# Nanobody against an ArpU-family phage regulator: a stepwise design review

The target is a phage transcriptional regulator of the ArpU family, from Lactobacillales; the sequence shown may be only one domain of it.

Target sequence: MTTLLPDVDVEATKKNARRVLRQYSRLEREAGKNYSQRLTVEISDMPRGSASIKSTPIEDMVTKKVTAEKKVWEILEAIYLLPRLSKEILWYSYIDKDHWSVTKIARALDYSDKAIEKYKSRALIEFAEAYHAKQLTVYKMYD

The site is mostly helical. Its centre is aromatic and greasy, with Trp73, Leu76, Tyr80, Trp91 and Tyr92. Acidic residues surround this centre (Glu28, Glu69, Glu77, Glu88 and Asp96), and Arg84 and Lys87 add positive charge along one stretch.

The binder is a nanobody, a single antibody domain that reaches its target mainly through three loops, CDR1, CDR2 and CDR3. Both chains are numbered sequentially along the sequences shown, not by an antibody scheme.

Starting binder: EVQLVESGGGLVQAGGSLRLSCVASGIGSRLNMNAWYRQPPGNERDWVATIAGSRTRYADSVKGRFTVSRDNAKNTLYLQMNSLEPEDTATYYCWDMLRDIWGQGTLVTVSS

Predicted starting complex, target first:
Amino acid sequence: MTTLLPDVDVEATKKNARRVLRQYSRLEREAGKNYSQRLTVEISDMPRGSASIKSTPIEDMVTKKVTAEKKVWEILEAIYLLPRLSKEILWYSYIDKDHWSVTKIARALDYSDKAIEKYKSRALIEFAEAYHAKQLTVYKMYD
Amino acid sequence: EVQLVESGGGLVQAGGSLRLSCVASGIGSRLNMNAWYRQPPGNERDWVATIAGSRTRYADSVKGRFTVSRDNAKNTLYLQMNSLEPEDTATYYCWDMLRDIWGQGTLVTVSS
Repeated sequence: MTTLLPDVDVEATKKNARRVLRQYSRLEREAGKNYSQRLTVEISDMPRGSASIKSTPIEDMVTKKVTAEKKVWEILEAIYLLPRLSKEILWYSYIDKDHWSVTKIARALDYSDKAIEKYKSRALIEFAEAYHAKQLTVYKMYD
Repeated sequence: EVQLVESGGGLVQAGGSLRLSCVASGIGSRLNMNAWYRQPPGNERDWVATIAGSRTRYADSVKGRFTVSRDNAKNTLYLQMNSLEPEDTATYYCWDMLRDIWGQGTLVTVSS
């Protein structure tokens, strides 16, 4: 391994960042599910078919919720580390319920559409570098 | 330009409660990712709580006693502080994490 970092594969890195960021809405919904009420109902039905109520399906749902909540915070913490403009662009693009267009973000922040496209591309690279759960930055392979 | 103004601080006896408010104003002042910090006299600023979207996190020292919340219609961030102890004495600051904007702070003094 050289002592110098290879060049970043910008398009592959942005693709990885987008893949993670696009999961946010699904992860947020999963993290917000209320399995305690479902567990209570299933337990109250126990005498009629206790063998049919297995802990494995409920354990899987609770584990999925806890895992989703961890991943939600990993995304939010990576966004928090970014410079102000990058935080705002990625928040409105991926975290805000409306998933704002480049044009809407440009109007809200008083930039041109072209400037926001450029800054969003940079923000995706910065997000990839800040994301701790796994390496999203891709380096070019030479030869 | 976004501005944050805290209020609700004051003197309270140990075991008491206070509710802090942070009102955001100015164009584009929508609250999204916000935190409360506190600075005890003569010490560094310490993180207290974060609210981001619908998710909250708390420092271990306040977990179970403090609740952060947000009212988007009023553009206001709240910190409900219960079971206050003298070590909670500090100037409390709200922070707009997306815009890196801080309020001026509100002093909370908890007497023995």

In the starting model, the binder's Arg30 (CDR1) forms a salt bridge with the target's Asp96. In CDR2, Arg55 pairs with Glu28 and Arg57 with Glu77, while Thr50 and Ala52 rest on Trp73. In CDR3, Trp95 and Met97 lie against Tyr80, Leu98 sits on Lys87 and Trp91, and Arg99 pairs with Glu88. All structures and binding outcomes here are computed predictions; none has been measured. Each step starts from the best design so far.

Step 1. The mutation is Gly28Asn, in CDR1. Once it is introduced, the interaction between this binder and the target is predicted to strengthen, and Asn28 is carried forward. Gly28 has no steady contact with the target. Asn28 gains only a faint touch on the target's Ala108, at the edge of the site. Asparagine does bring a polar side chain where glycine has none, but so slight a contact does not really explain the gain.

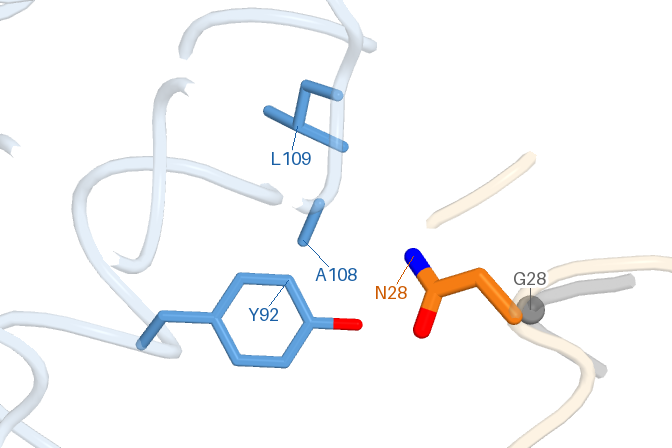
Close-up of Gly28Asn with the target's Tyr92, Ala108 and Leu109; the old side chain is gray, the new one orange and the target's residues blue. Throughout, dashed lines are the polar contacts of just the one model drawn; the text goes by what most predictions agree on, which may be fewer bonds.

Step 2. The mutation is Arg99Lys, in CDR3. If it is tested, it should come out level with the best design so far, by prediction, so Arg99 stays. Arg99 lies against the target's Arg84, forms a salt bridge with Glu88 and hydrogen-bonds to Tyr92. Lys99 still packs on Arg84 and adds a backbone hydrogen bond to it, but the modelled contacts to Glu88 and Tyr92 are gone. A likely reason for the small effect is that lysine keeps the positive charge near Glu88, even without a defined salt bridge.

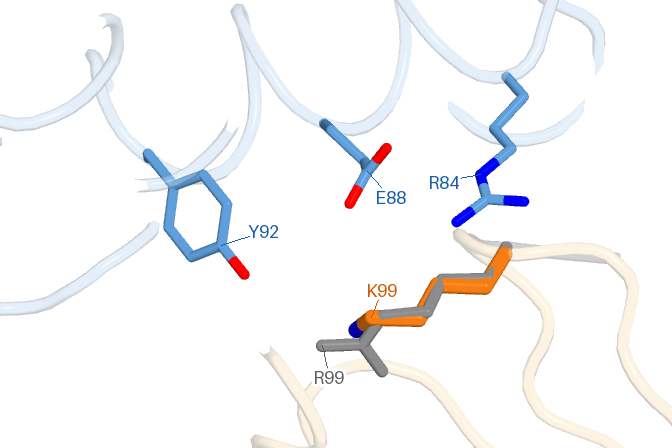
Close-up of Arg99Lys with the target's Arg84, Glu88 and Tyr92.

Step 3. The mutation is Asn32Asp, in CDR1. With it in place, the binder is predicted to bind the target more readily than the best design so far, and Asp32 is carried forward. Asn32 packs on the target's Trp91 and hydrogen-bonds to it, and Asp32 does both as well. The binder's neighbouring Arg30 now also packs on Tyr92. Against this, Asp32 places a negative charge close to the target's Asp96, which should be unfavourable. The contacts therefore account for the gain only in part.

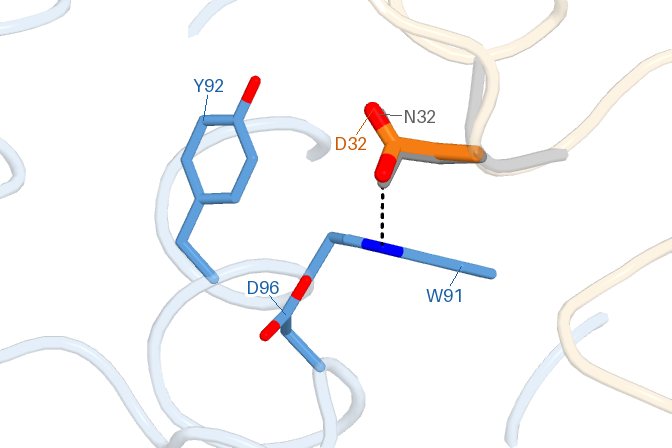
Close-up of Asn32Asp with the target's Trp91, Tyr92 and Asp96.

Step 4. Two mutations are made together, Gly53Lys in CDR2 and Leu98Phe in CDR3. Once Gly53Lys/Leu98Phe is introduced, the interaction is predicted to weaken greatly, and neither is kept. Lys53 gains a salt bridge with the target's Glu28, packing on Trp91 and a hydrogen bond to the backbone of Ile95. Phe98 spreads over Lys87, Glu88, Trp91 and Tyr92. Elsewhere, Arg55 loses its own salt bridge with Glu28, Asp32 its hydrogen bond to Trp91, and Arg30 its packing on Tyr92. The bulkier side chains probably disturb contacts that were already working, though the pair does not show which one is to blame.

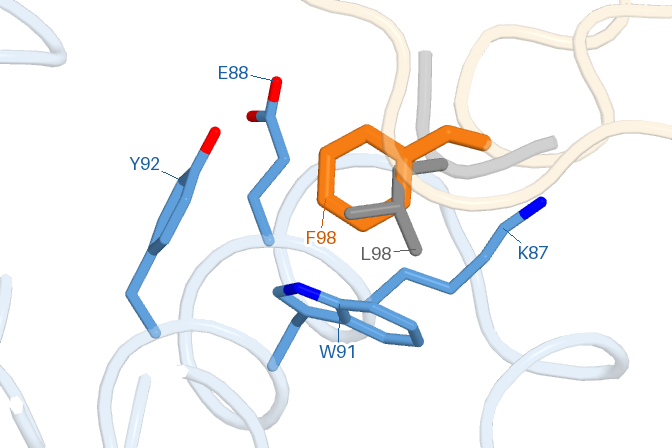
Close-up of Leu98Phe, from the Gly53Lys/Leu98Phe pair, with the target's Lys87, Glu88, Trp91 and Tyr92.

Step 5. The mutation is Asp32Lys, in CDR1. If it is tested, it should come out behind the best design so far, by prediction, and Asp32 stays. Lys32 still packs on the target's Trp91 but loses the hydrogen bond there. It forms a salt bridge with Asp96, the residue that Asp32 sits near with like charge. Yet Arg30 gives up its own salt bridge with Asp96 and its packing on Tyr92. The likely reading is that the new positive charge merely replaces one that was already serving Asp96.

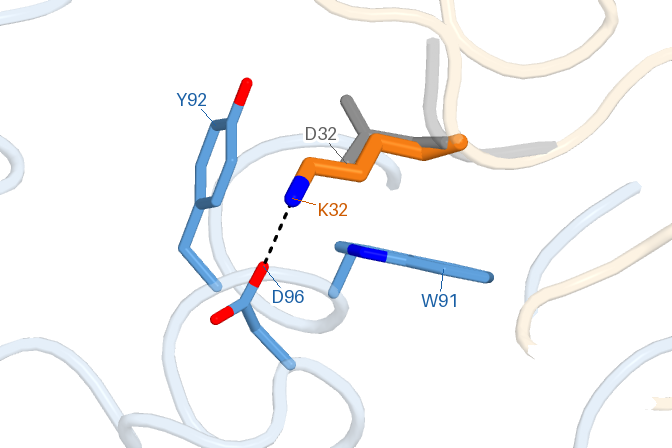
Close-up of Asp32Lys with the target's Trp91, Tyr92 and Asp96.

Step 6. The mutation is Ile101Glu, late in CDR3. With it in place, the binder is predicted to bind the target about as before, so Ile101 stays. Ile101 makes only marginal contact with the target's Arg84, whereas Glu101 forms a salt bridge with it. The opposite charges match well, yet no overall benefit is predicted. Perhaps the cost of drawing both charged groups out of water cancels what the pairing gives.

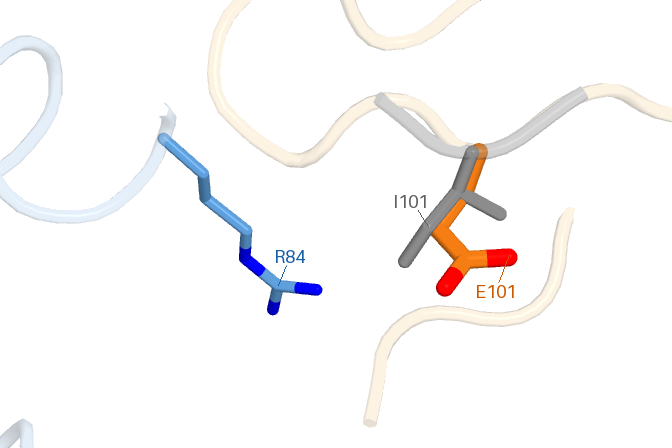
Close-up of Ile101Glu with the target's Arg84.

Step 7. Two mutations are made together, Asp32Phe in CDR1 and Leu98Tyr in CDR3. Once Asp32Phe/Leu98Tyr is introduced, the interaction is predicted to weaken greatly, and both are dropped. Before the change, Asp32 hydrogen-bonds to the target's Trp91 and Leu98 packs on the same residue. Afterwards the model cannot place the binder with confidence, so there are no new contacts to interpret. Two larger aromatic rings may crowd the surface around Trp91, but the separate effects remain unknown.

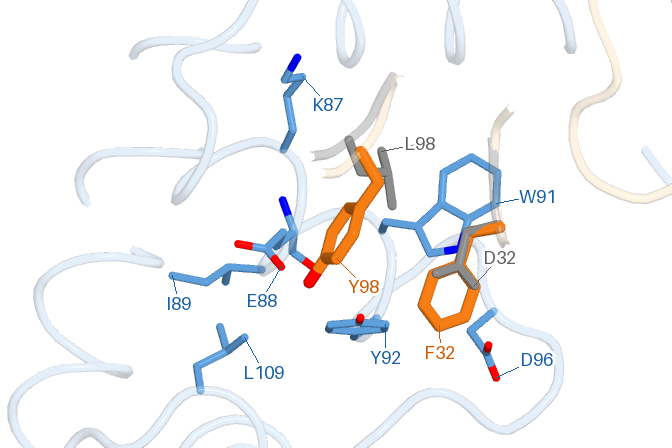
Close-up of Asp32Phe/Leu98Tyr, laid onto the earlier design's pose, with the target's Lys87, Glu88, Ile89, Trp91, Tyr92, Asp96 and Leu109.

Step 8. The mutation is Arg99Pro, in CDR3. If it is tested, it should come out far behind the best design so far, by prediction, and Arg99 stays. Arg99 packs on the target's Arg84, forms a backbone hydrogen bond to it, pairs with Glu88 and hydrogen-bonds to Tyr92. With Pro99 the binding pose becomes uncertain, and no contacts can be read from it. Proline has no charge to offer Glu88, which probably matters, since lysine at this position holds level.

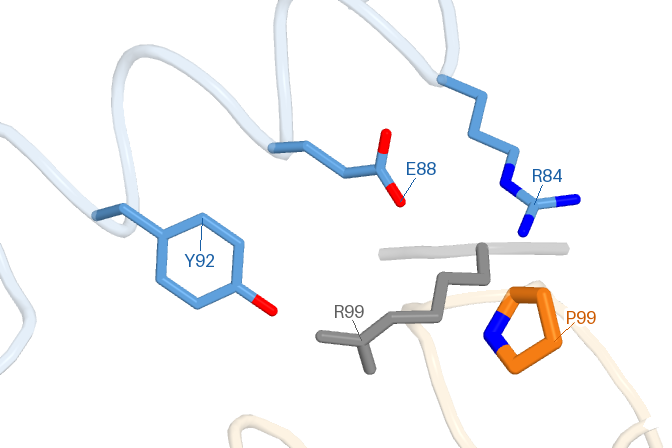
Close-up of Arg99Pro with the target's Arg84, Glu88 and Tyr92.

Step 9. The mutation is Thr56Ser, in CDR2. With it in place, the binder is predicted to bind the target about as before, and Thr56 stays. Threonine and serine both graze the edge of the target's Trp73 and do little else there. The two are small and polar, differing by a single methyl group, so a neutral result is the natural expectation at such a peripheral contact.

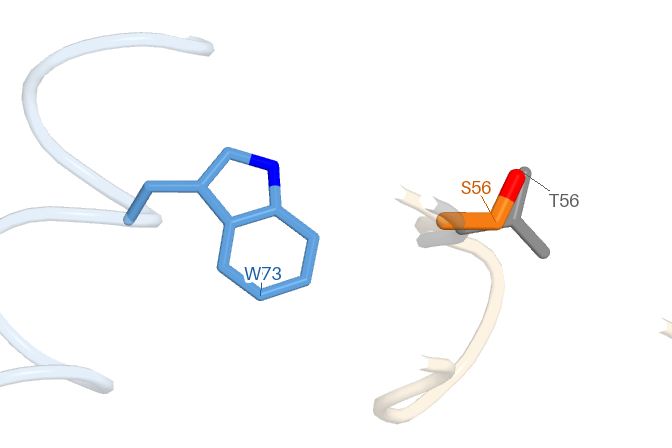
Close-up of Thr56Ser with the target's Trp73.

Step 10. The mutation is Arg57Tyr, in CDR2. Once it is introduced, the interaction is predicted to weaken, and Arg57 stays. Arg57 packs on the target's Trp73 and forms a salt bridge with Glu77. Tyr57 keeps the packing but, being uncharged, cannot form the salt bridge. Nearby, Thr50 and Arg55 lose their packing on Trp73, and Arg55 also loses its pairing with Glu28. The missing charge opposite Glu77 is the likeliest cause, with the disturbed neighbours adding to it.

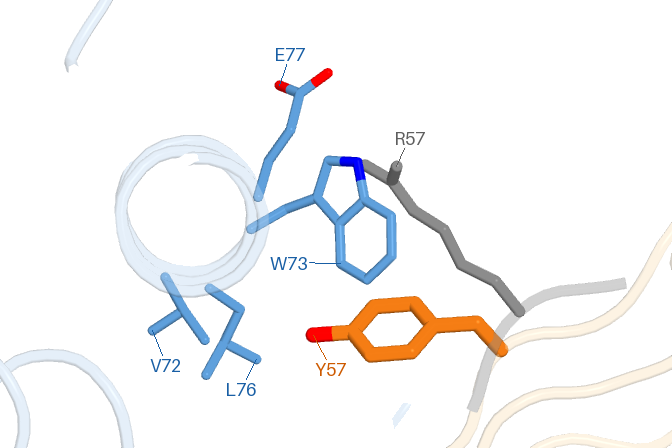
Close-up of Arg57Tyr with the target's Val72, Trp73, Leu76 and Glu77.

Step 11. The mutation is Arg55Thr, in CDR2. If it is tested, it should come out level with the best design so far, by prediction, and Arg55 stays. Arg55 forms a salt bridge with the target's Glu28 and packs on Glu28, Ala31, Val72 and Trp73. Thr55 is much smaller and keeps only the contact with Trp73. The binder's Ser54 gains a backbone hydrogen bond to Glu28, which may offset part of the loss. Evidently the charge at position 55 is not essential in the predictions.

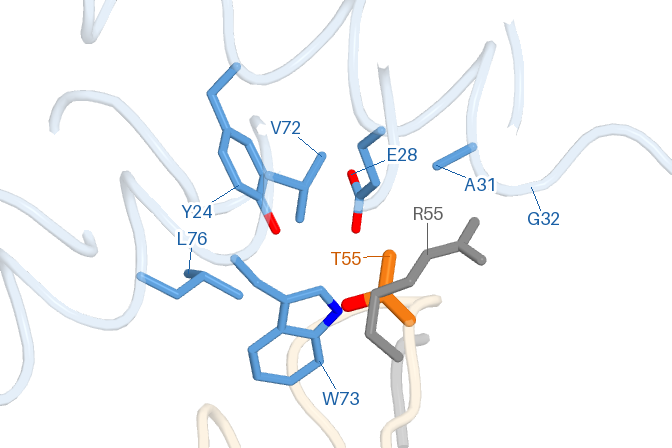
Close-up of Arg55Thr with the target's Tyr24, Glu28, Ala31, Gly32, Val72, Trp73 and Leu76.

Step 12. Two mutations are made together, Arg55Phe in CDR2 and Ile101Leu in CDR3. With Arg55Phe/Ile101Leu in place, the binder is predicted to bind the target more readily, and both are carried forward. Phe55 gives up the salt bridge with the target's Glu28 but still packs on Glu28, Ala31, Val72 and Trp73, and adds Glu69. Leu101 makes the same marginal contact with Arg84 as Ile101 did. The binder's Trp95 also gains a hydrogen bond to Tyr80. An aromatic ring suits a surface containing Trp73, which may explain the gain, but the two mutations are not separated here.

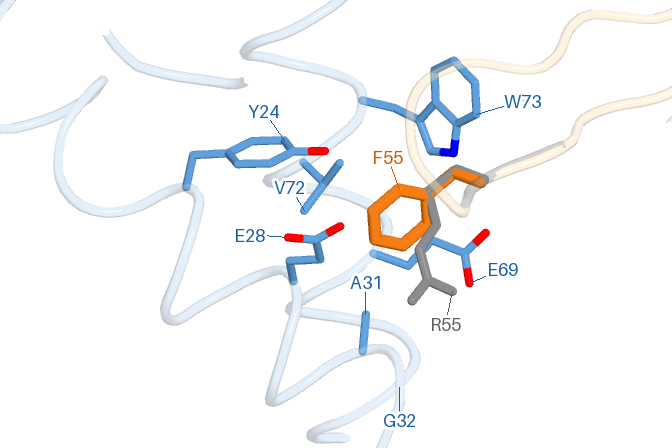
Close-up of Arg55Phe, from the Arg55Phe/Ile101Leu pair, with the target's Tyr24, Glu28, Ala31, Gly32, Glu69, Val72 and Trp73.

Step 13. The mutation is Leu98His, in CDR3. Once it is introduced, the interaction is predicted to weaken greatly, and Leu98 stays. Leu98 packs on the target's Lys87 and Trp91. His98 keeps Trp91, loses Lys87 and touches Glu88 instead. Asp32 gains a hydrogen bond to Tyr92, but Glu1 loses its salt bridge with Arg84, Trp95 its hydrogen bond to Tyr80, and Arg99 its packing on Glu88. Histidine is more polar than leucine, so it is probably a poorer match for the greasy face of Trp91.

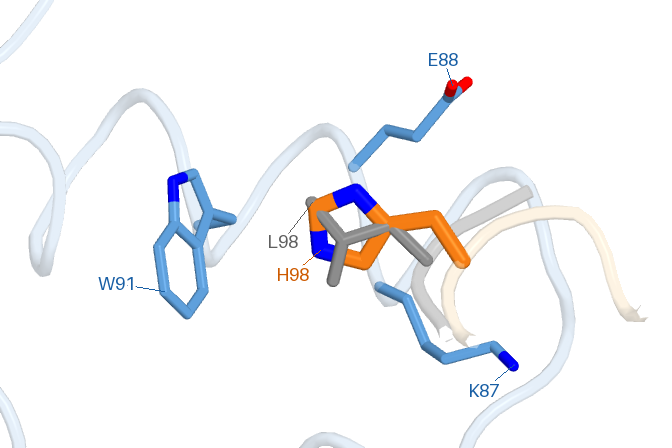
Close-up of Leu98His with the target's Lys87, Glu88 and Trp91.

Step 14. The mutation is Leu101Gly, in CDR3. If it is tested, it should come out level with the best design so far, by prediction, and Leu101 stays. Leu101 only grazes the target's Arg84, and Gly101 has no steady contact at all. Removing the whole side chain costs nothing noticeable, which suggests that this position contributes little directly. That makes Phe55 the likelier source of the gain seen with Arg55Phe/Ile101Leu, without proving it.

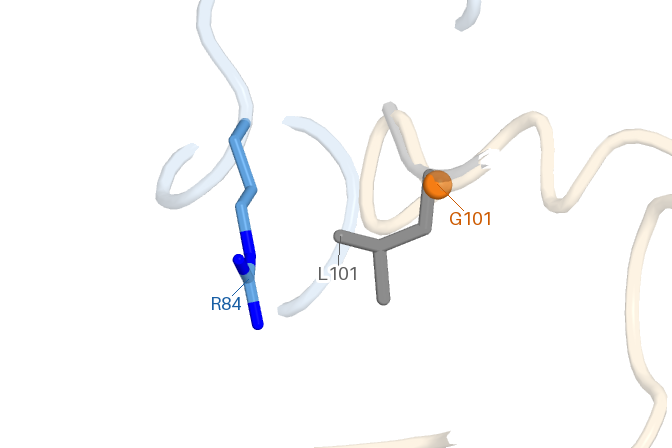
Close-up of Leu101Gly with the target's Arg84.

Step 15. Two mutations are made together, Phe55Trp in CDR2 and Met97Phe in CDR3. With Phe55Trp/Met97Phe in place, the binder is predicted to bind the target less readily, and neither is kept. Trp55 retains all of Phe55's packing and adds a hydrogen bond to the target's Tyr24. Phe97 retains Met97's packing on Tyr80 and its backbone hydrogen bond to Lys87. The losses fall elsewhere: Met33 leaves Leu76, Trp95 loses its hydrogen bond to Tyr80, and Arg99 loses its backbone hydrogen bond to Arg84. The added bulk may push these neighbours out of place, but the pair leaves the cause unassigned.

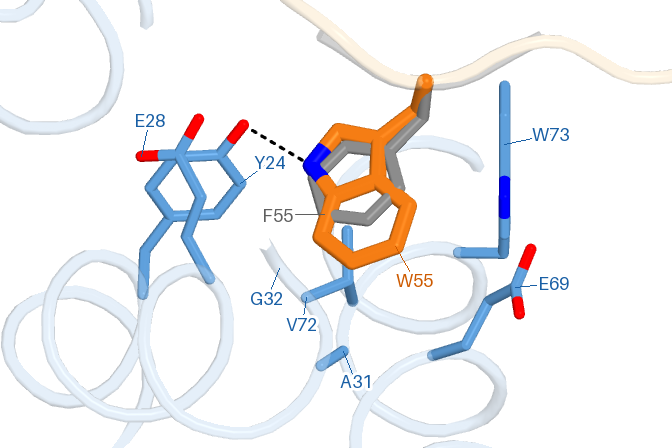
Close-up of Phe55Trp, from the Phe55Trp/Met97Phe pair, with the target's Tyr24, Glu28, Ala31, Gly32, Glu69, Val72 and Trp73.

Step 16. The mutation is Leu98Ile, in CDR3. Once it is introduced, the interaction is predicted to persist essentially unaltered, and Leu98 stays. Ile98 packs on the target's Lys87 and Trp91 as Leu98 does, and also reaches Glu88. Ser54 loses its hydrogen bond to Glu28, and Trp95 its hydrogen bond to Tyr80, with no clear penalty. Isoleucine and leucine are equally greasy and alike in size, which probably explains why one can stand in for the other.

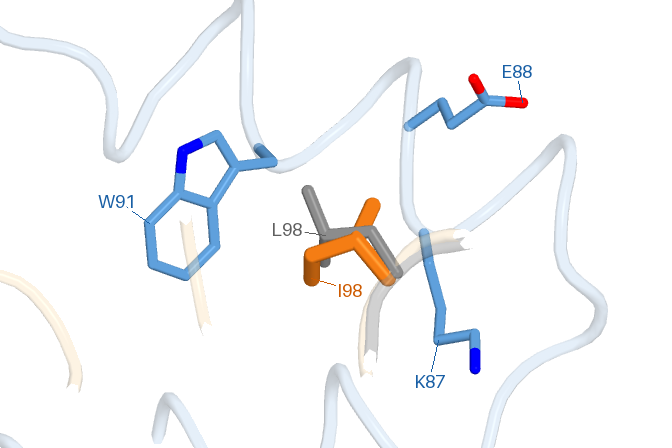
Close-up of Leu98Ile with the target's Lys87, Glu88 and Trp91.

Step 17. The mutation is Ala52Lys, in CDR2. If it is tested, it should come out far behind the best design so far, by prediction, and Ala52 stays. Ala52 packs on the target's Trp73 and Trp91. Lys52 leaves both, packing on Tyr24 and forming a salt bridge with Glu28. Some contacts appear elsewhere, such as Met33 on Trp73, but Glu1 loses its salt bridge with Arg84, Arg30 its packing on Tyr92 and Ser54 its hydrogen bond to Glu28. A long charged side chain probably does not fit where a small one sits against two tryptophans.

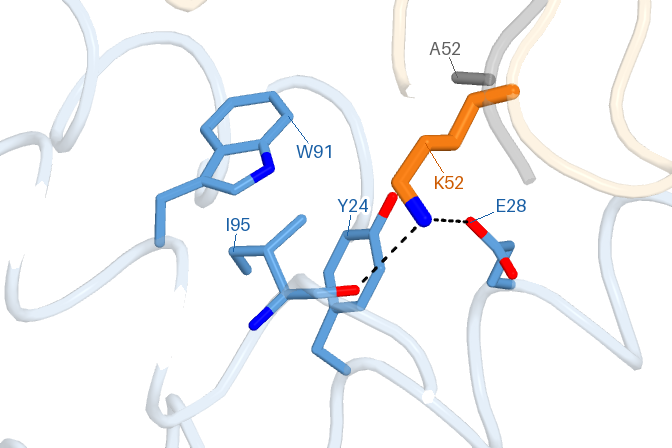
Close-up of Ala52Lys, with the old binder laid onto the new pose, and the target's Tyr24, Glu28, Trp91 and Ile95.

Step 18. The mutation is Arg99Tyr, in CDR3. With it in place, the binder is predicted to bind the target far less readily, and Arg99 stays. Tyr99 still packs on the target's Arg84 but loses the salt bridge with Glu88, the hydrogen bond to Tyr92 and the backbone hydrogen bond to Arg84. Salt bridges from Glu1 to Arg84 and from Asp100 to Lys87 disappear too, as does Trp95's hydrogen bond to Tyr80. As with proline, the likely fault is the lack of a positive charge facing Glu88.

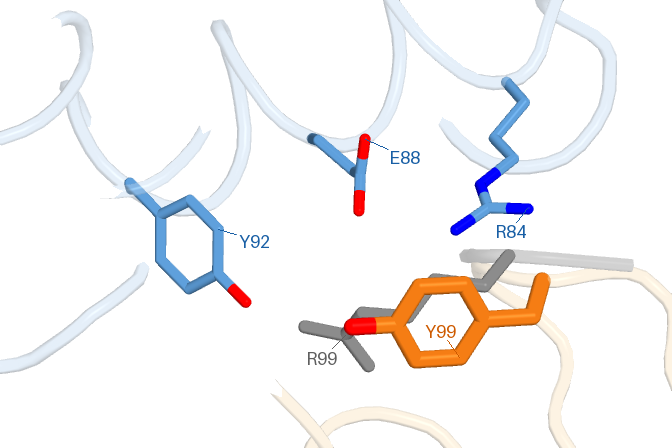
Close-up of Arg99Tyr with the target's Arg84, Glu88 and Tyr92.

The best design overall is the one reached at step 12. It carries Gly28Asn, Asn32Asp, Arg55Phe and Ile101Leu, and is predicted to bind far more strongly than the starting binder.

Final binder: EVQLVESGGGLVQAGGSLRLSCVASGINSRLDMNAWYRQPPGNERDWVATIAGSFTRYADSVKGRFTVSRDNAKNTLYLQMNSLEPEDTATYYCWDMLRDLWGQGTLVTVSS

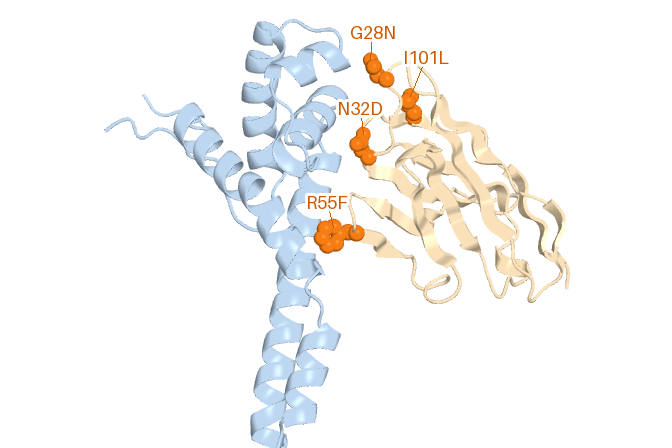
The whole final complex, with the target pale blue, the binder pale orange and the side chains that differ from the start shown as orange spheres.

What does this target want from a binder? The predictions favor a greasy, close-fitting centre held in place by charges around it. At position 98, facing Trp91 and Lys87, they favor a branched aliphatic side chain: leucine and isoleucine are level, histidine is far worse, and phenylalanine and tyrosine fail only in pairs, so their own effect is unsettled. At 52, between Trp73 and Trp91, they favor keeping alanine over a long charged lysine.

The charged positions need matching partners. Position 99 should stay positive near Glu88, as arginine or lysine, and not become proline or tyrosine. Arg57, facing Glu77, is favored over tyrosine. Asp32 beats both asparagine and lysine beside Trp91, while Arg30 is best left to pair with Asp96.

Position 55 does not need its original charge. Phenylalanine over Trp73 and Val72 looks favorable, though it arrived together with Ile101Leu, and tryptophan was tried only alongside a change at 97. Asn28 helps for reasons the contacts do not make clear. Positions 56 and 101 tolerate change and promise little. The broader caution is that a new salt bridge is no guarantee of a gain: those made by Lys32, Lys52 and Glu101 bring no predicted improvement, and the first two come with the loss of contacts the binder already had.